A tyrosine on an exposed β-strand marked the binding site on the target, a PIG-L family deacetylase from Methanopyri. Valines lay along the same strand, with a leucine-rich C-terminal segment nearby. The binder was an 83-residue minibinder, and each round tested substitutions in the current lead, the best design up to that point. All structures and effects on binding were computed, not measured, and may be mistaken.

Target sequence: MIVMTVFAHPDDMEVHCGGTVRKLSSAGHRVIEVIMSKGNNGGDEEVREREAIEGAKCLGVDRVEFLNHEDGRISVDPESIDAVRALISKFEPDVVFTHSPNDTHQDHRRTFRIVTSAVSKFPEVTVLMGEGPSTVGFQPVVYVDVTDVLEKKLEAVRVHRSQVERGAISEEMVMKTAEFRGMEIGVKYAEAFEAFRISGSLLLG

Starting binder sequence: GRERRVQRGGRFVIIVFDEDFLPLRLQLAGYSVTLTEEEIAELKSLPREELRRRAREIMREAFEANADEFPEALEEFRRLARQ

A model of the two together, with the target as the first chain:
Amino acid sequence: MIVMTVFAHPDDMEVHCGGTVRKLSSAGHRVIEVIMSKGNNGGDEEVREREAIEGAKCLGVDRVEFLNHEDGRISVDPESIDAVRALISKFEPDVVFTHSPNDTHQDHRRTFRIVTSAVSKFPEVTVLMGEGPSTVGFQPVVYVDVTDVLEKKLEAVRVHRSQVERGAISEEMVMKTAEFRGMEIGVKYAEAFEAFRISGSLLLG
Amino acid sequence: GRERRVQRGGRFVIIVFDEDFLPLRLQLAGYSVTLTEEEIAELKSLPREELRRRAREIMREAFEANADEFPEALEEFRRLARQ
Repeated sequence: MIVMTVFAHPDDMEVHCGGTVRKLSSAGHRVIEVIMSKGNNGGDEEVREREAIEGAKCLGVDRVEFLNHEDGRISVDPESIDAVRALISKFEPDVVFTHSPNDTHQDHRRTFRIVTSAVSKFPEVTVLMGEGPSTVGFQPVVYVDVTDVLEKKLEAVRVHRSQVERGAISEEMVMKTAEFRGMEIGVKYAEAFEAFRISGSLLLG
Repeated sequence: GRERRVQRGGRFVIIVFDEDFLPLRLQLAGYSVTLTEEEIAELKSLPREELRRRAREIMREAFEANADEFPEALEEFRRLARQ
């Protein structure tokens, strides 16, 4: 299968679905990471870009695509939607992971709106939304057991040294979130997702 | 007939996927169907397209067999199948 992640900033993929990405890549599936913005409000953009590439490599991601929006200025407009749509047309993913719309961060909410608008032309694509530190009222329906890959997830989060050192992300919080979601399905660690659409060809066809 | 784990209660929708998006567990409207280790082993021996088709039939049969007690669960299964 081909899997695409579409998140606002460097580190978001690792935090929201890094364990699931690692499981998918280890099973031989192709993962394409799409990052909407430079992350330049959170640090030097060259540093953030290098950290994103290192984190992707840690998780076995095949390709990183940067759309280069300014941090805090991701815009829901035809150009942004068409850019994501063009990547979906090019790579033909079976599954897209993105932000939940229930999020206090404006860039996260706008990314969700761009992605769900872009996939309107691709009804066969499953769209799942992960959780992170700014996600609120999360109501997951999909779970993936990440017990065996949690350490790799945490390694990929630590790669974002500029964000860990300034306290923008917390390994402890990432681990405890996975532990809580694991308890909900009777495993040690899980990642949980809301679903915008689950294609019948993926699940029940 | 076969033996499988069946649970009652819990949240309205839970789907547990593995690394190939095989639904190891499907919980709908408080009724849960979990694939057995034997079923998982048999499914993993199949080509990918046959694996998904066969997994869906196993789940459909389980929800249909329990439809008298859990009619909402079968309804939710059919709704997911149409998406």

In the starting model, the binder's second strand paired with the target strand bearing that tyrosine, Tyr143. The following binder loop reached target Leu24 and His29, while the binder's second and third helices met target Leu203 and Leu204.

## Round 1: Asp20 and Arg25

The binder substitutions p.Asp20Asn and p.Arg25Asp had a strongly negative predicted effect. Loop residue Asp20 had hydrogen-bonded to target His29, and Arg25, on the third strand, had grazed target Ile185. The variant could not be placed reliably on the target. Both changes altered charge, and either could have been responsible.

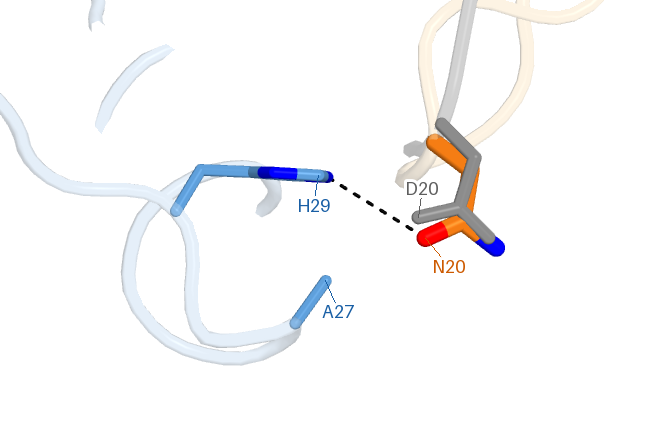
Binder p.Asp20Asn near target Ala27 and His29, with the old side chain gray, the new one orange and target residues blue. Only one of the repeated predictions is pictured each time, with dashes for its possible hydrogen bonds; only those that persist from model to model count as bonds in the text.

## Round 2: Phe21

On its own, p.Phe21Ile produced a large negative predicted effect. From its loop, binder Phe21 had nestled among target Met1, Leu24, Val95, Phe97 and Leu202; with isoleucine, no dependable binding mode emerged. Hydrophobicity alone was apparently insufficient, perhaps because a short, branched side chain could not span this pocket as a flat ring did.

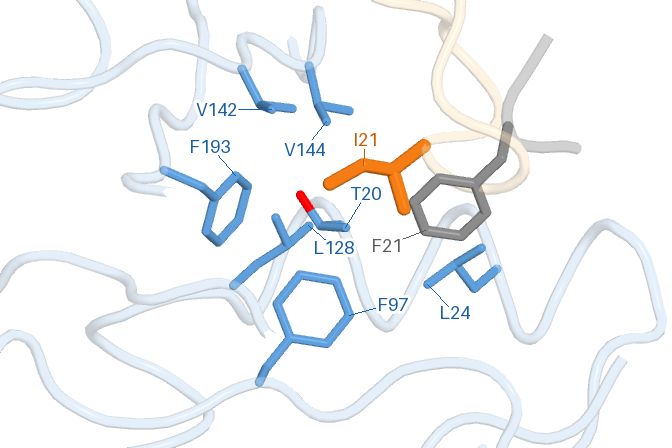
Binder p.Phe21Ile with target residues including Leu24, Phe97 and Leu128.

## Round 3: Ile15 and Pro47

For p.Ile15Val with p.Pro47Asp, the predicted effect was negative. Valine kept the second strand's backbone hydrogen bonds to target Val141 and Tyr143 and still touched Leu203, but lost isoleucine's contact with Val142. Binder loop position 47 had no steady target contact in either form. Looser packing from the missing methyl group was a plausible cause, though it was not isolated.

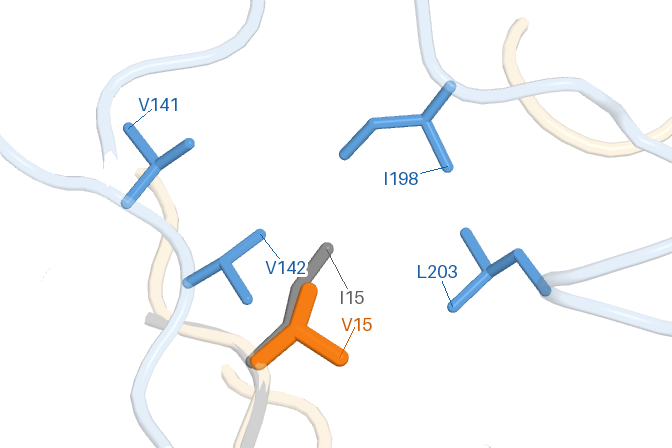
Binder p.Ile15Val beside target Val141, Val142, Ile198 and Leu203.

## Round 4: Phe17

The predicted effect of p.Phe17Ile was strongly positive, and the variant replaced the starting design as the current lead. This second-strand position retained its backbone hydrogen bond to target Tyr143 and its contact with Val142, while trading target Leu203 for Val144. Isoleucine's β-branched shape favors strands and may have fitted these valines better. Elsewhere, binder Phe21 exchanged target Phe97 for Leu128, and binder Arg52 gained a hydrogen bond to the target backbone at Leu202 as binder Arg56 lost its bond to target Leu204.

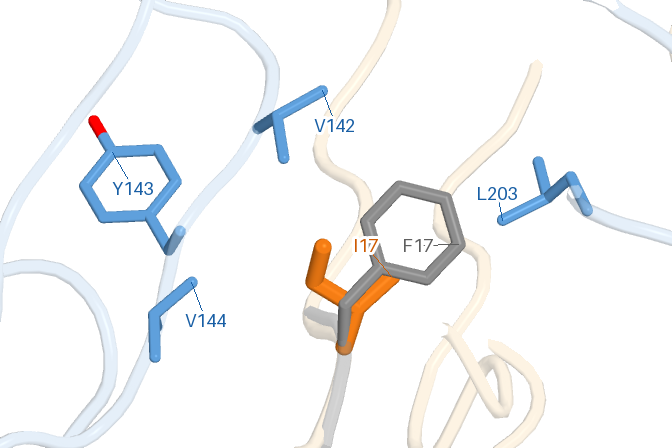
Binder p.Phe17Ile alongside target Val142, Tyr143, Val144 and Leu203.

## Round 5: Val13

With p.Val13Ser came a large negative predicted effect. The binder's loop valine had rested against target Val141, which serine hardly reached, and binder Arg11 lost its hydrogen bond to target Tyr143. A small, polar side chain probably left the nonpolar surface of Val141 poorly covered.

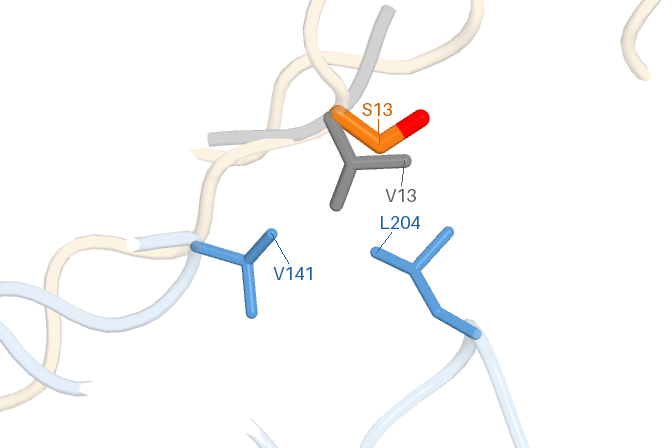
Binder p.Val13Ser with target Val141 and Leu204.

## Round 6: Phe12 and Tyr31

Together, p.Phe12Arg and p.Tyr31Leu had a positive predicted effect, and both passed into the current lead. Loop residue Phe12 had made no lasting target contact, whereas arginine hydrogen-bonded to target Tyr143, replacing the bond from binder Arg11. Position 31, on the binder's fourth strand, stayed out of steady contact. The new bond may have been better placed, but an indirect contribution from leucine could not be excluded.

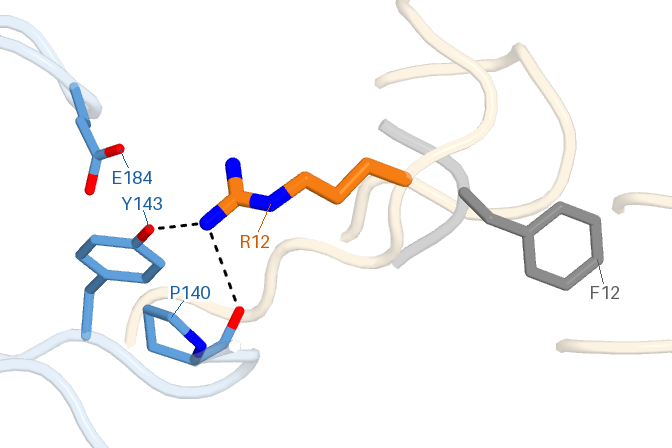
Binder p.Phe12Arg near target Pro140, Tyr143 and Glu184.

## Round 7: Phe21 and Phe77

Combining p.Phe21Leu with p.Phe77Val gave a sharply negative predicted effect. Binder Phe21 had occupied the pocket around target Leu24, and Phe77, on the third helix, had leaned on target Leu204. No trustworthy complex was obtained. The result agreed with a preference for a ring at position 21, although shrinking Phe77 may also have mattered.

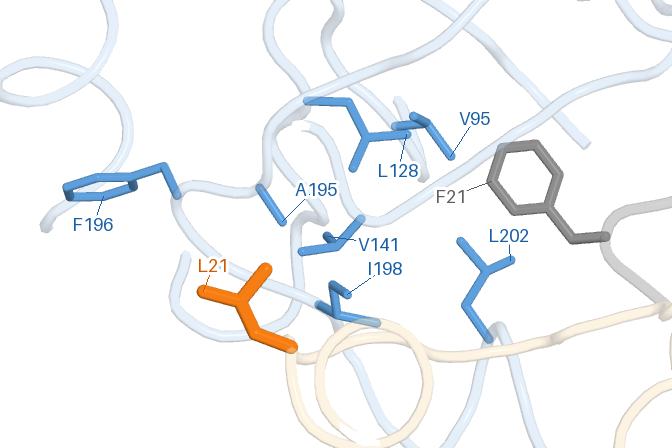
Binder p.Phe21Leu, overlaid on the earlier design's pose, with target residues including Val95, Leu128 and Leu202.

## Round 8: Ile17 and Ala81

The pair p.Ile17Leu and p.Ala81Tyr was negative in its predicted effect. Leucine preserved the backbone bond to target Tyr143 and the contact with Val142 but gave up Val144. On the third helix, alanine had only brushed target Gly200 and Leu204; tyrosine lay against target Leu203, while binder Ile15 and Phe77 lost their respective contacts with target Leu203 and Leu204. Poorer strand packing or crowding by the new ring could have explained the decline.

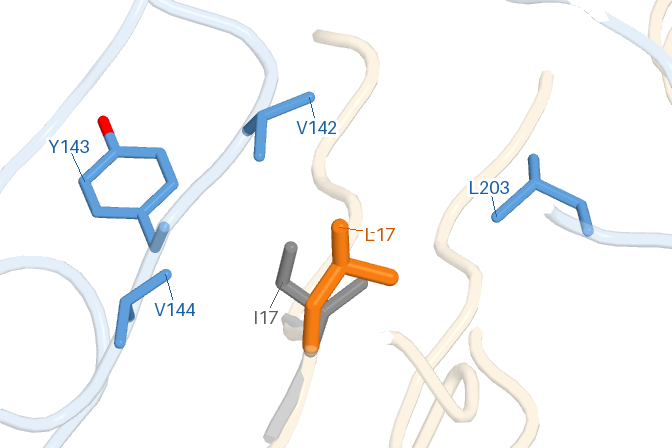
Binder p.Ile17Leu beside target Val142, Tyr143, Val144 and Leu203.

## Round 9: Glu19 and Arg25

A strongly negative predicted effect followed p.Glu19Gln and p.Arg25Leu. In the current lead, loop residue Glu19 formed a salt bridge with target Lys23, and Arg25 hydrogen-bonded to the backbone of target Ile185. Glutamine lacked the charge for the former and leucine the side-chain donor for the latter. Either loss might have mattered, but the variant's position was too uncertain to read its contacts.

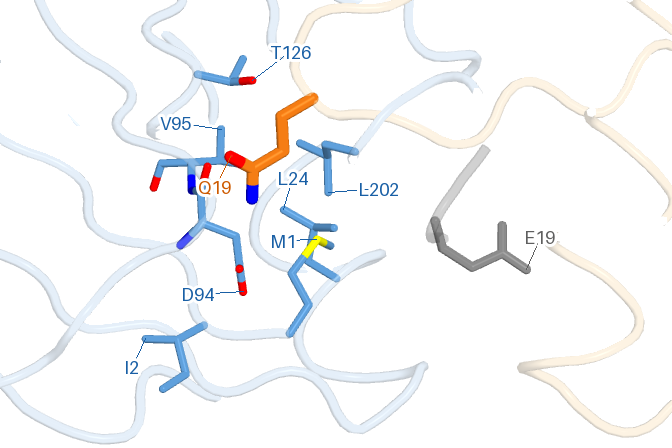
Binder p.Glu19Gln, superposed on the earlier design's pose, with target residues including Met1, Leu24 and Val95.

## Round 10: Val13 and Phe21

When p.Val13Leu accompanied p.Phe21His, the predicted effect was negative. Leucine maintained the contact with target Val141. Histidine still met target Met1, Val95 and Leu202, but no longer Leu24 or Leu128. A smaller, more polar ring seemed a partial substitute for phenylalanine, though its share of the outcome could not be separated from leucine's.

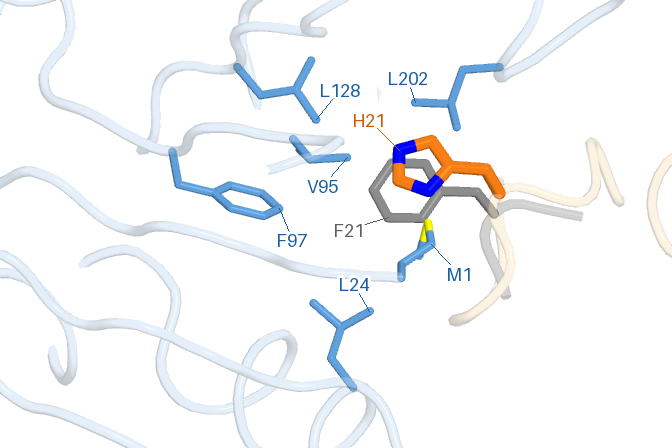
Binder p.Phe21His among target Met1, Leu24, Val95, Phe97, Leu128 and Leu202.

## Round 11: Ile15 and Phe21

Introducing p.Ile15Gln and p.Phe21Asn had a large negative predicted effect. Binder Ile15 had covered target Val142 and Leu203, and Phe21 had filled the hydrophobic pocket. No credible arrangement was found for the variant, possibly because amides are costly to bury without hydrogen-bond partners.

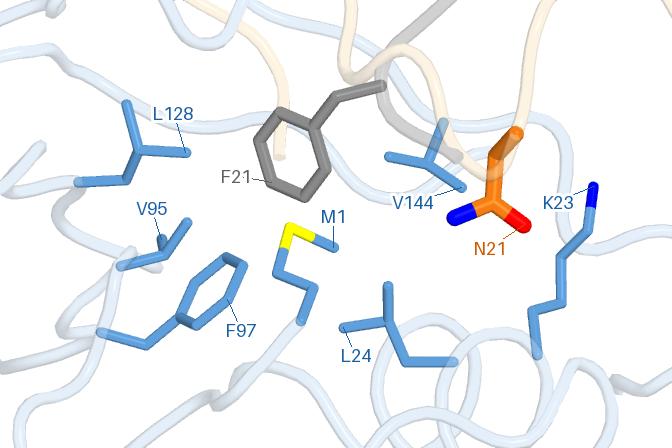
Binder p.Phe21Asn, placed in the earlier design's pose, with target residues including Leu24, Val95 and Phe97.

## Round 12: Asp20 and Arg52

For p.Asp20Glu plus p.Arg52Glu, the predicted effect was heavily negative. Binder Asp20 had bonded to target His29, while Arg52, on the second helix, had touched target Leu202 and Gly205 and hydrogen-bonded to the Leu202 backbone. The new binding geometry remained unresolved. Glutamate could not replace arginine as a donor, and its extra length at position 20 may have disturbed the histidine contact.

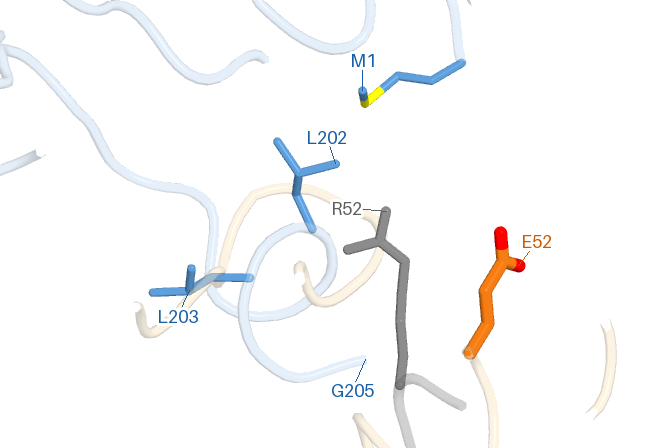
Binder p.Arg52Glu, overlaid on the earlier design's pose, with target Met1, Leu202, Leu203 and Gly205.

## Round 13: Ala81

The substitution p.Ala81Gln was essentially neutral in predicted effect and was not retained. Glutamine settled against target Leu204, which alanine had only skimmed, and binder Gln83 gained a hydrogen bond to the backbone of target Ile198. Binder Arg52, however, lost contact with target Gly205. The added contacts brought no evident net benefit.

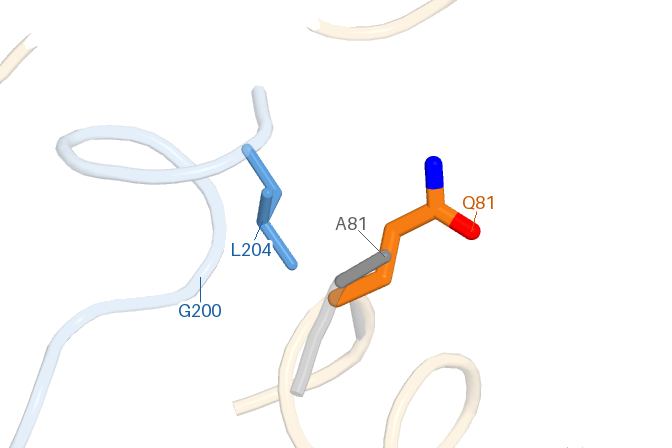
Binder p.Ala81Gln near target Gly200 and Leu204.

## Round 14: Ile15

A negative predicted effect resulted from p.Ile15Trp. Tryptophan kept isoleucine's backbone bonds and packing partners and also reached target Leu204. Around it, binder Val13, Phe21 and Pro23 lost contact with target Val141, Leu128 and Leu203, respectively. The bulky ring appeared to fit only at its neighbors' expense.

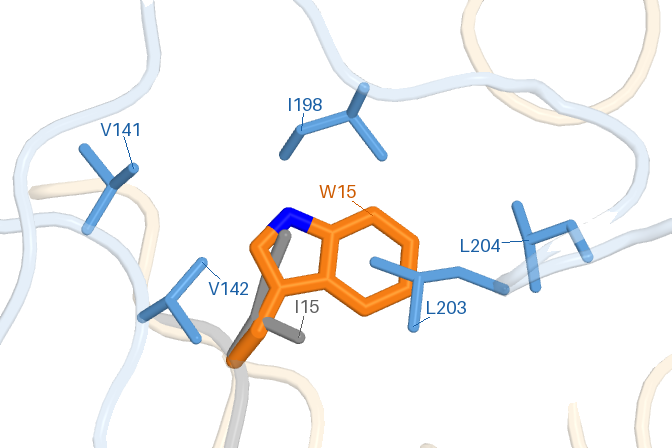
Binder p.Ile15Trp among target Val141, Val142, Ile198, Leu203 and Leu204.

## Round 15: Val13 and Arg48

Pairing p.Val13Ile with p.Arg48Ile had a roughly neutral predicted effect, leaving the current lead unchanged. Isoleucine at position 13 covered target Val141 as valine had. On the binder's second helix, replacing Arg48 removed a hydrogen bond to the backbone of target Ala27 and left no steady contact. That bond was probably dispensable, unless the two changes offset each other.

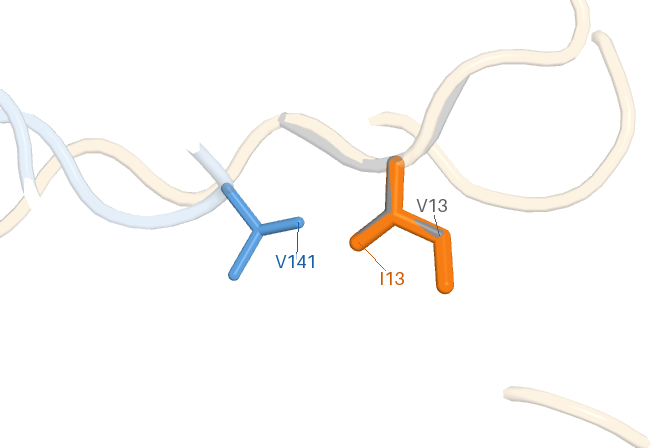
Binder p.Val13Ile beside target Val141.

## Round 16: Arg25 and Gln83

The predicted effect of p.Arg25Phe with p.Gln83Ala was strongly negative. Binder Arg25 had bonded to the backbone of target Ile185, and terminal Gln83 had made a backbone-to-backbone bond with target Gly200. The variant had no well-defined placement. Since alanine could in principle keep a backbone bond, suspicion fell more on the lost arginine, although no round changed it alone.

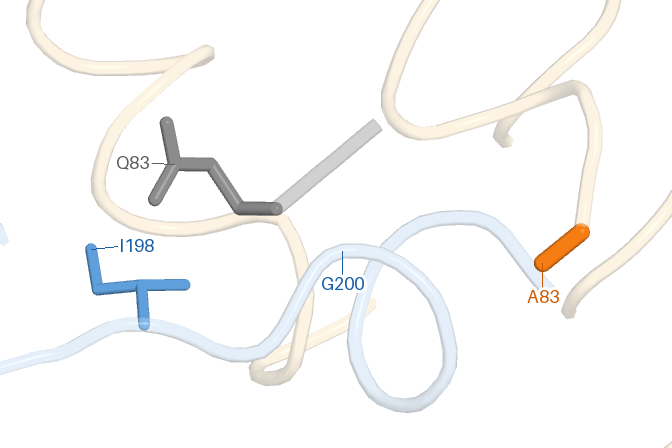
Binder p.Gln83Ala, superposed on the earlier design's pose, with target Ile198 and Gly200.

## Round 17: Ile15 and Arg25

Making p.Ile15Glu together with p.Arg25Ile yielded a large negative predicted effect. The first put a charge where isoleucine had met target Val142 and Leu203, and the second removed the donor to target Ile185. Both were plausible liabilities, but the modelled complex was too uncertain to distinguish them.

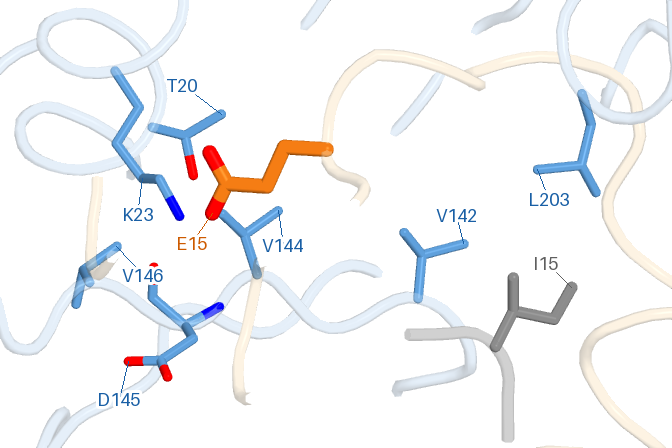
Binder p.Ile15Glu, placed in the earlier design's pose, with target residues including Val142, Val144 and Leu203.

## The final design and the target's preferences

The best design was the lead from round 6, carrying p.Phe12Arg, p.Phe17Ile and p.Tyr31Leu. Relative to the start, their combined predicted effect was strongly positive, and the interface was modelled with confidence.

Final binder sequence: GRERRVQRGGRRVIIVIDEDFLPLRLQLAGLSVTLTEEEIAELKSLPREELRRRAREIMREAFEANADEFPEALEEFRRLARQ

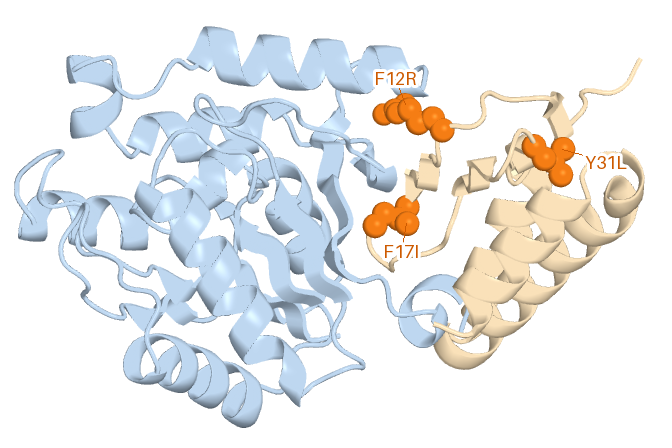
The whole final complex, with the target pale blue, the binder pale orange and side chains that differ from the start as orange spheres.

The predictions favored a binder strand paired with target Val141 and Tyr143 and furnished with medium-sized hydrophobic side chains. Isoleucine did best among the residues tried at binder positions 15 and 17, while valine or isoleucine suited loop position 13. Phenylalanine was preferred at position 21, in the pocket of target Met1, Leu24, Val95, Leu128 and Leu202. Around this core, the favored binder had Phe77 against target Leu204 and polar contacts from its own Arg12, Glu19, Asp20, Arg25 and Arg52, although each was tested only alongside another substitution.

The predictions disfavored serine at binder position 13, bulky rings at 15 and 17, and an aliphatic replacement at 21. With the weaker certainty of paired changes, they also argued against polar side chains at 15 or 21 and against removing the charged residues that reached target Lys23, Ile185 and Leu202.